Substitutions in a minibinder against a DUF4326 domain-containing protein

Here is our target, a DUF4326 domain-containing protein: MRLPIRIQRRRARGWRMPAHTKYVGRGSLYGNPYRVARSARELEEGGELVVASADEAVARYREWIEQTREGRFVASCAARNLWGLDLACWCKLDQPCHADVLLEIANPRGEDEFKNRYYRMWDRE

And here is the starting minibinder, 65 residues long: MSEEEKKEIIKEFFKIAEVIKKIIKKYGDKKLSDLTKNRLEDIVNVIENMPKDKIILDYVLDKLQ

Computed backbone of the complex, before any changes:
């Protein structure tokens, strides 16, 4: 089984979500509450959830996942339900994206991977 | 509300999640749009991982709008 990857969701006519793929962008349970400002004015006026760069948006998502009750709930859902799935978002594949954080949470390597699979199966009884 | 009533409500939510999973399995690739399928999956994920405390429940309800 290959490692799951990011998929760029496209607006093109005829584009379809591939099999075994979950949309994790804005509007979904897994969406990043932080977004990159589209202009200097939006950055200045947009408040705490508007950030200057994609790198900052991802860093803030990682902090949110780790440090808030809401973020940890989303992480729990990712760990239980996103294992093995490719993750789709609008972000270009060469740009930082919160989907990379979700891939890490859902697909841990080594001993952690074994425990997560075992606990998921056991917890679902 | 009593603890017994809370447990019954939770049982009903898990029954709903099972129905939604059957709908996804039967119709998801053929009759549901990608967005509809994705939203139904999110609802199932929320129900199956739903904590019992109020603050997370409010968050969950907000996300399902």
């Amino acid at each position: 089984m290959r490692l799951p990857i990011r998929i760029q969701r496209r607006r093109a006519r005829g584009w379809r979500m591939p099999a075994h793929t979950k949309y994790v962008g804005r509007g979904s349970l897994y969406g990043n509450p932080y977004r990159v400002a589209r202009s200097a004015r939006e950055l200045e006026e947009g408040g705490e959830l508007v950030v200057a760069s994609a790198d900052e948006a991802v860093a803030r998502y990682r902090e949110w996942i780790e440090q808030t009750r809401e973020g940890r709930f989303v992480a729990s859902c990712a760990a239980r339900n996103l294992w093995g799935l490719d993750l789709a978002c609008w972000c270009k594949l060469d740009q930082p994206c919160h989907a990379d954080v979700l891939l890490e949470i859902a697909n841990p390597r080594g001993e952690d991977e074994f425990k997560n699979r075992y606990y998921r199966m056991w917890d679902r009884e | 509300m009593s603890e017994e009533e809370k447990k019954e409500i939770i049982k009903e939510f898990f029954k709903i999640a099972e129905v939604i999973k059957k709908i996804i399995k039967k119709y998801g690739d053929k009759k549901l749009s990608d967005l509809t399928k994705n939203r139904l999956e999110d609802i199932v994920n929320v129900i199956e991982n739903m904590p019992k405390d109020k603050i997370i429940l409010d968050y969950v309800l907000d996300k399902l709008q």

The site combines target strand residues K22 and Y23, loop residues L29 and Y30, and a helical surface bearing R69, E70, F73, C77, R80 and N81. The binder meets it with its second and third helices and the loop between them. Every structure and every effect on binding here comes from computation, not experiment. We compare each variant with the parent, meaning the best design so far.

1. With the starting design as the baseline, M50→L greatly raises predicted affinity. Both side chains, in helix 2, only graze target F73, so direct contact hardly explains the gain. Other contacts rearrange: binder E48 gains a hydrogen bond to target N81, for instance, while binder N49 trades its hydrogen bond to target R80 for packing. We carry L50 forward.

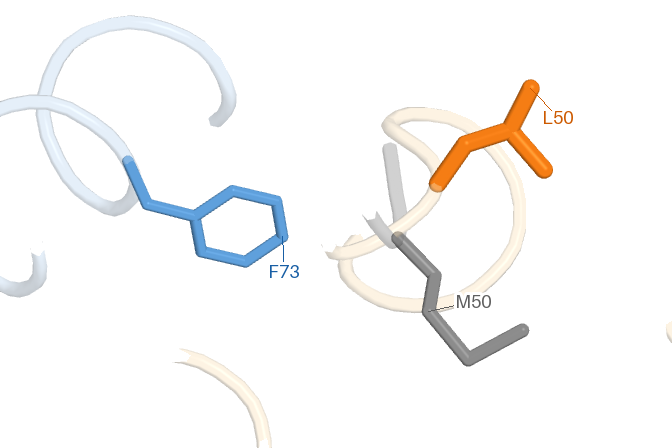
M50→L beside target F73, with the old side chain gray, the new one orange and the target blue. Dashes in these pictures mark polar contacts in a single prediction; some don't hold up in repeat predictions, and the text doesn't count them.

2. If N45→L is engineered into the parent, the target is expected to find it a far looser partner. This helix 2 asparagine hydrogen-bonds to target Y30 and N81. Leucine rests against both, and against target L29, but that packing apparently fails to repay the lost bonds. The parent stands.

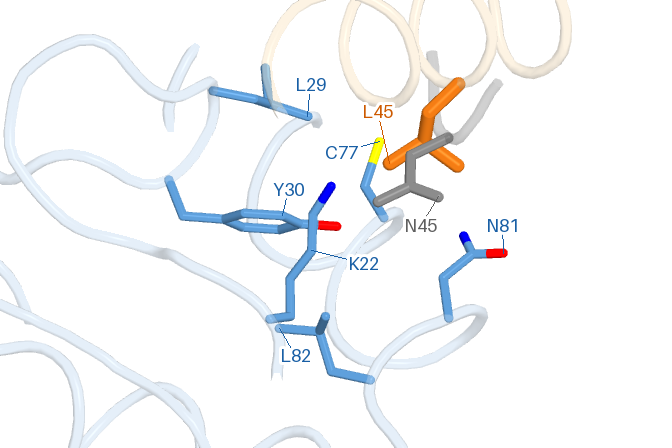
N45→L among target L29, Y30, C77 and N81.

3. The D53→E variant is predicted to be a weaker binder than the parent. From the binder's loop, aspartate forms a salt bridge with target R69; glutamate lies against target F73 instead. The charge is the same, so the extra methylene probably misplaces it. We keep D53.

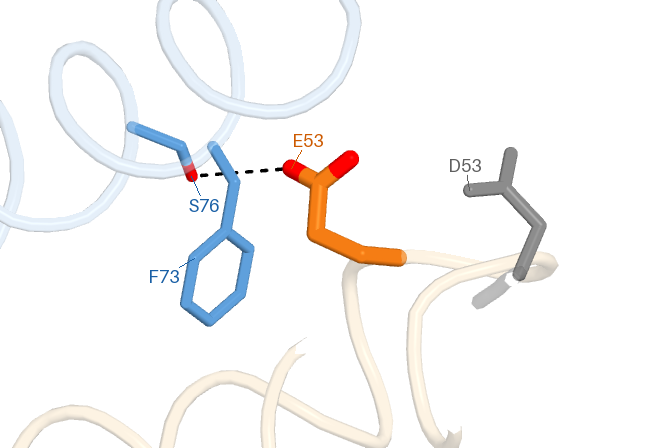
D53→E near target F73 and S76, with the parent laid onto the new pose.

4. The variant combining E41→H and Y59→I is scored against the parent, and its computed binding is far worse. In helix 2, histidine still touches target K22 but lacks glutamate's salt bridge to it. In helix 3, isoleucine replaces an aromatic ring and only brushes target R69. Either loss could be responsible, and neither substitution is kept.

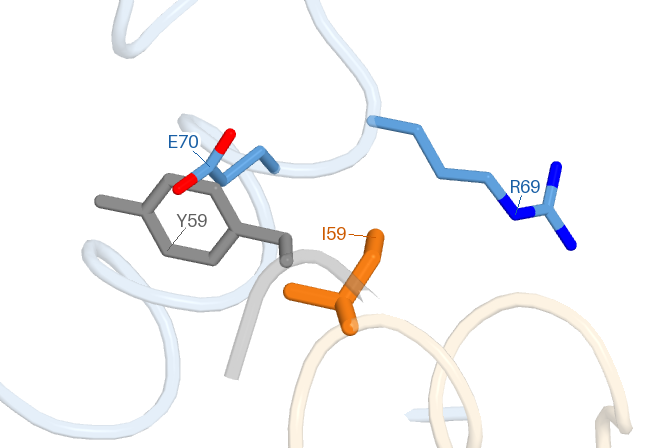
Y59→I near target R69 and E70, with the parent laid onto the new pose.

5. Relative to the parent, E48→I sharply lowers predicted affinity. Glutamate in helix 2 hydrogen-bonds to target N81, whereas isoleucine has no polar group and scarcely reaches target R80. The missing bond may outweigh the contacts gained elsewhere with the target's backbone. We keep E48.

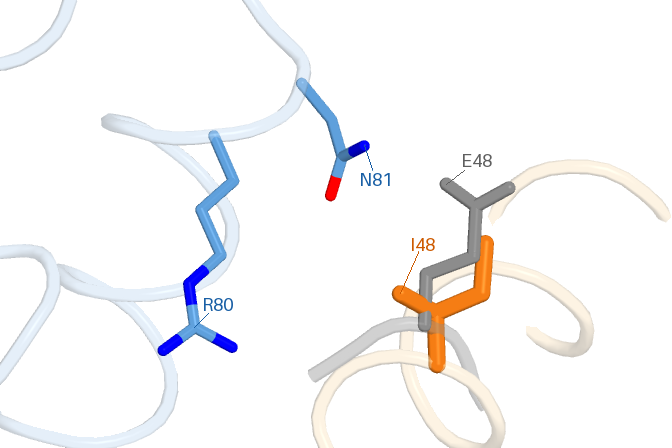
E48→I beside target R80 and N81.

6. Put E48→K into the parent, and the target is expected to find it a much looser partner. Lysine makes no lasting contact, so the bond to target N81 disappears again, and binder N45 loses its bond to target Y30. A positive charge may also be unwelcome near target R80. The parent stays.

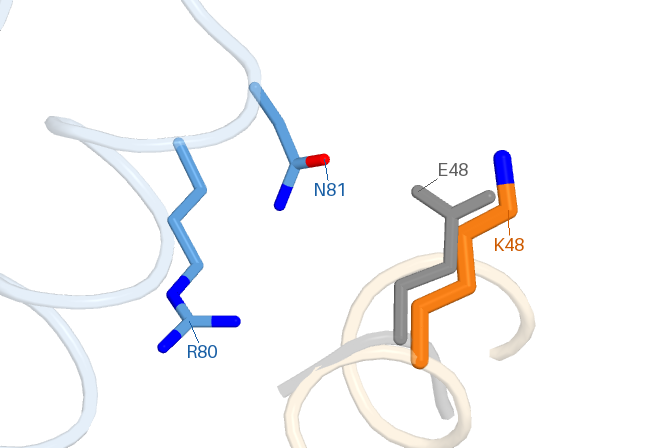
E48→K beside target R80 and N81.

7. The I55→Y variant is about the same as the parent in predicted binding. Isoleucine in helix 3 leans on target R69; tyrosine preserves that contact and adds packing and a hydrogen bond with target E70. Extra contacts need not bring a net gain, and we retain I55.

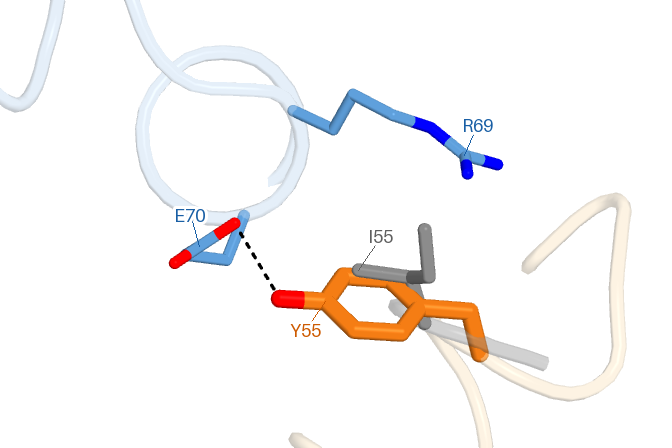
I55→Y beside target R69 and E70.

8. We compare the D42→N variant with the parent, and its computed binding is far worse. This helix 2 aspartate forms a salt bridge with target K22 and a hydrogen bond to the backbone of target L29. With asparagine, the binder has no reliable placement. The two side chains are nearly the same size, which suggests that the charge matters. D42 stays.

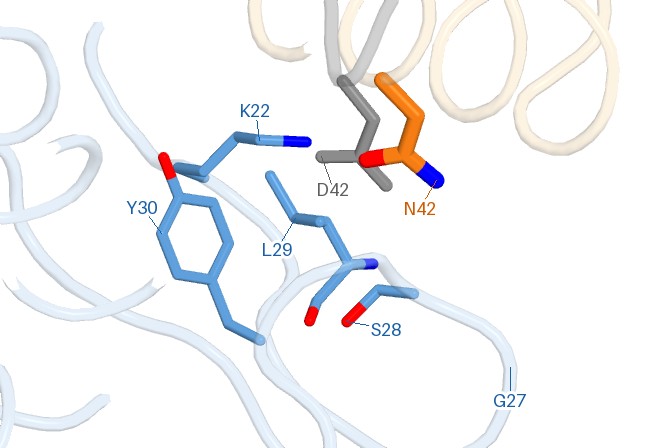
D42→N laid onto the parent's pose, near target K22, L29 and Y30.

9. With the parent as the baseline, N45→F raises predicted affinity. Phenylalanine gives up the hydrogen bonds to target Y30 and N81 and lies against target C77, R80 and N81. The binder shifts: its D53 now pairs with target R80, while its E41 loses the salt bridge to target K22. Given the leucine result, the benefit probably reflects the ring's shape and the new pose more than hydrophobicity alone. F45 joins L50 in the parent.

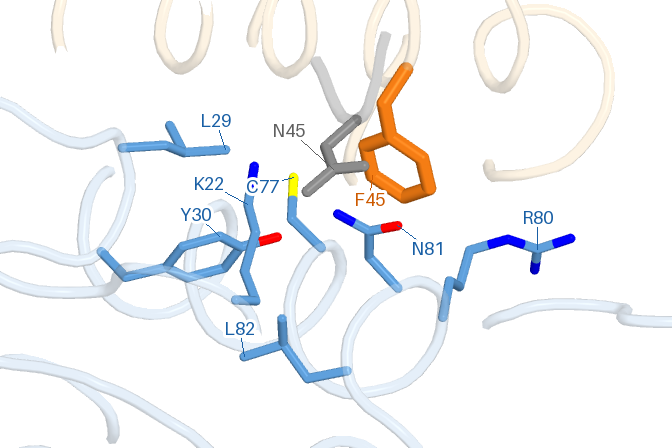
N45→F among target Y30, C77, R80 and N81.

10. If D42→F and I56→V go in together, the target is expected to find a far looser partner. The first removes the carboxylate near target K22. The second shortens a helix 3 side chain nestled against target F73, S76 and C77. No dependable pose emerges, so we cannot separate their effects, and we keep neither.

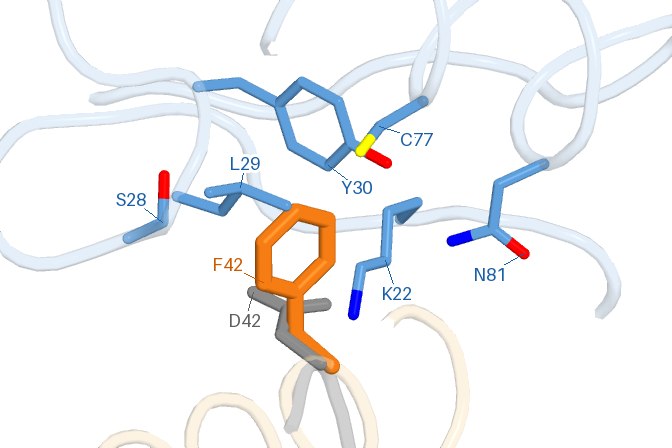
D42→F laid onto the parent's pose, near target K22, L29 and Y30.

11. The D53→E variant, now made with F45 present, is predicted to be a much weaker binder than the parent. Aspartate sits against target R80 and forms a salt bridge with it. Glutamate finds no stable partner, and the binder moves. Once again, length seems to matter as well as charge. We keep D53.

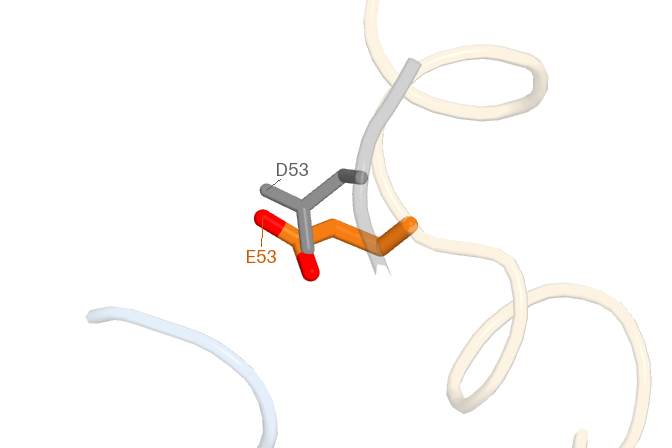
D53→E with the parent laid onto the new pose and no target residue near enough to draw.

12. The D53→S variant is set against the parent, and its computed binding is far worse. Serine is short and neutral, so it cannot replace the salt bridge to target R80. That is a plausible cause, though the pose is too uncertain to read new contacts. The parent stands.

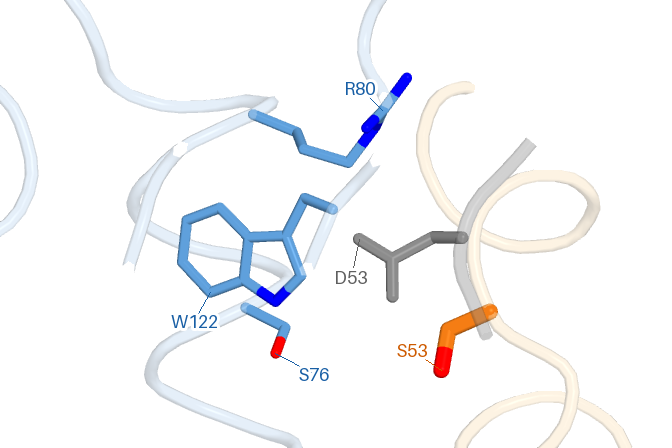
D53→S laid onto the parent's pose, near target S76, R80 and W122.

13. Relative to the parent, I56→M with Y59→F greatly lowers predicted affinity. Both original helix 3 residues touch target F73, and the tyrosine also covers target R69 and E70. Methionine replaces a branched side chain with a longer, flexible one, and phenylalanine drops a hydroxyl. The variant cannot be placed with confidence, and we cannot blame either substitution alone. Both are set aside.

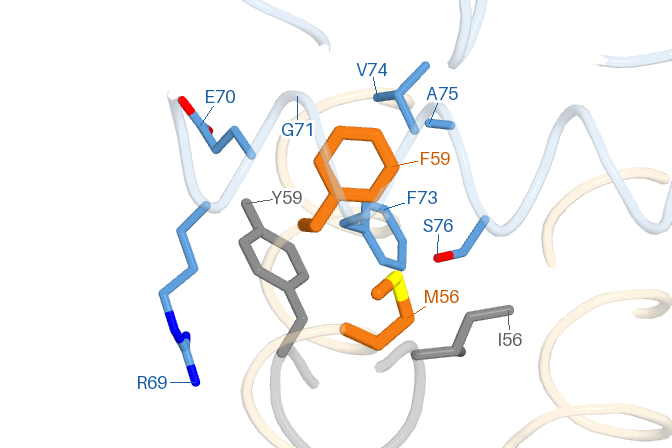
I56→M and Y59→F laid onto the parent's pose, near target R69, E70, F73 and S76.

14. Engineer N49→D and Y59→F into the parent, and the target is expected to find it a tighter partner. In helix 2, asparagine only skims target R80, whereas aspartate packs against it, forms a salt bridge with it and hydrogen-bonds to target N81. Phenylalanine keeps tyrosine's contacts with target R69, E70 and F73, and binder E41 regains its salt bridge to target K22. The added charge is an attractive explanation, but neither substitution is tested alone. Both go forward.

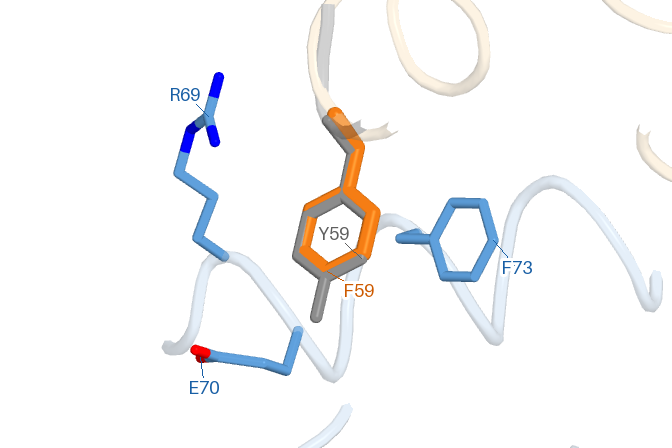
Y59→F beside target R69, E70 and F73.

15. The D42→E variant is predicted to be a far weaker binder than the parent. Aspartate pairs with target K22 while resting on target L29. Glutamate preserves the charge, yet yields no trustworthy pose. Taken with the asparagine result, this suggests that the position needs both a negative charge and a short reach. D42 remains.

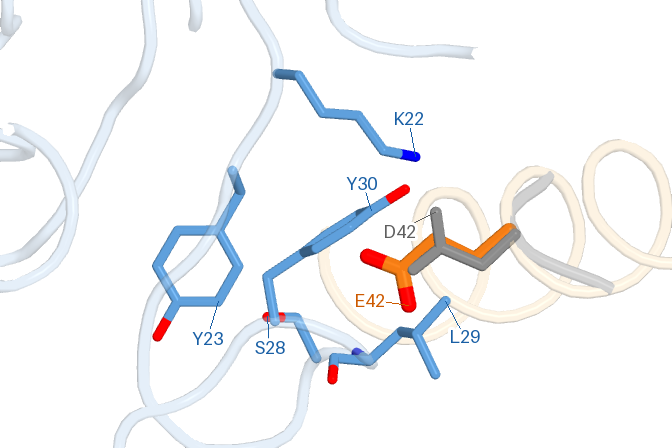
D42→E laid onto the parent's pose, near target K22, Y23 and L29.

16. We score the F59→R variant against the parent, and its computed binding is far worse. The ring covers target R69, E70 and F73, while arginine only grazes the first two. The binder shifts, and its D53 loses the salt bridge to target R80. Lost aromatic packing, perhaps with repulsion from target R69, is a likely cause. We keep F59.

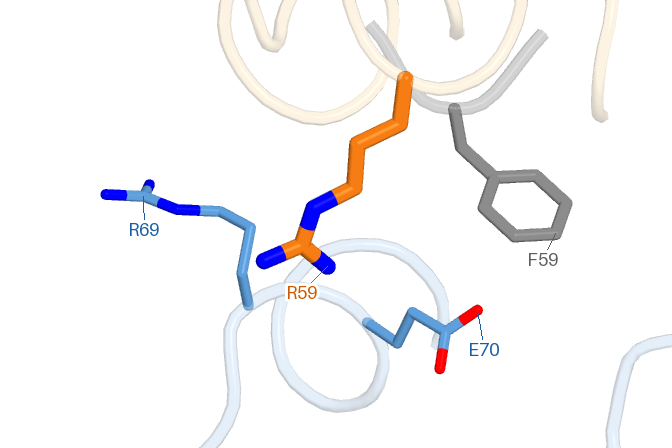
F59→R near target R69 and E70, with the parent laid onto the new pose.

The best design overall is variant 14, which carries M50→L, N45→F, N49→D and Y59→F. Its predicted binding is far better than that of the starting design, and its interface is modelled with confidence.

Here is its sequence: MSEEEKKEIIKEFFKIAEVIKKIIKKYGDKKLSDLTKNRLEDIVFVIEDLPKDKIILDFVLDKLQ

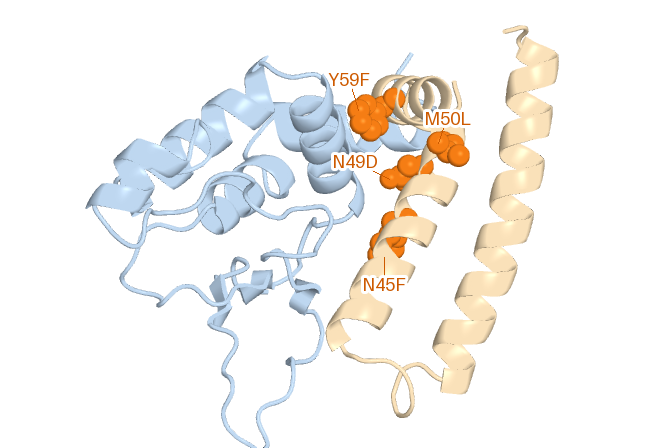
The whole final complex, with the target pale blue, the binder pale orange and the side chains that differ from the start as orange spheres.

So what does this target want? The predictions favor precisely placed acids facing its basic residues: binder D42, alongside E41, at target K22, and binder D49 and D53 at target R80. They also favor phenylalanine at binder position 45, beside target N81, and leucine at 50, although contacts leave that gain unexplained. On helix 3, they support binder I56 against target F73, S76 and C77, and an aromatic ring at binder position 59 over target R69, E70 and F73. Binder positions 41, 49 and 56 change only in pairs, so those preferences are less certain.

The predictions argue against lengthening or neutralizing the binder's aspartates at 42 and 53, and against leucine at 45 or arginine at 59. They also disfavor isoleucine or lysine at 48, at least in the earlier pose, where binder E48 reaches target N81.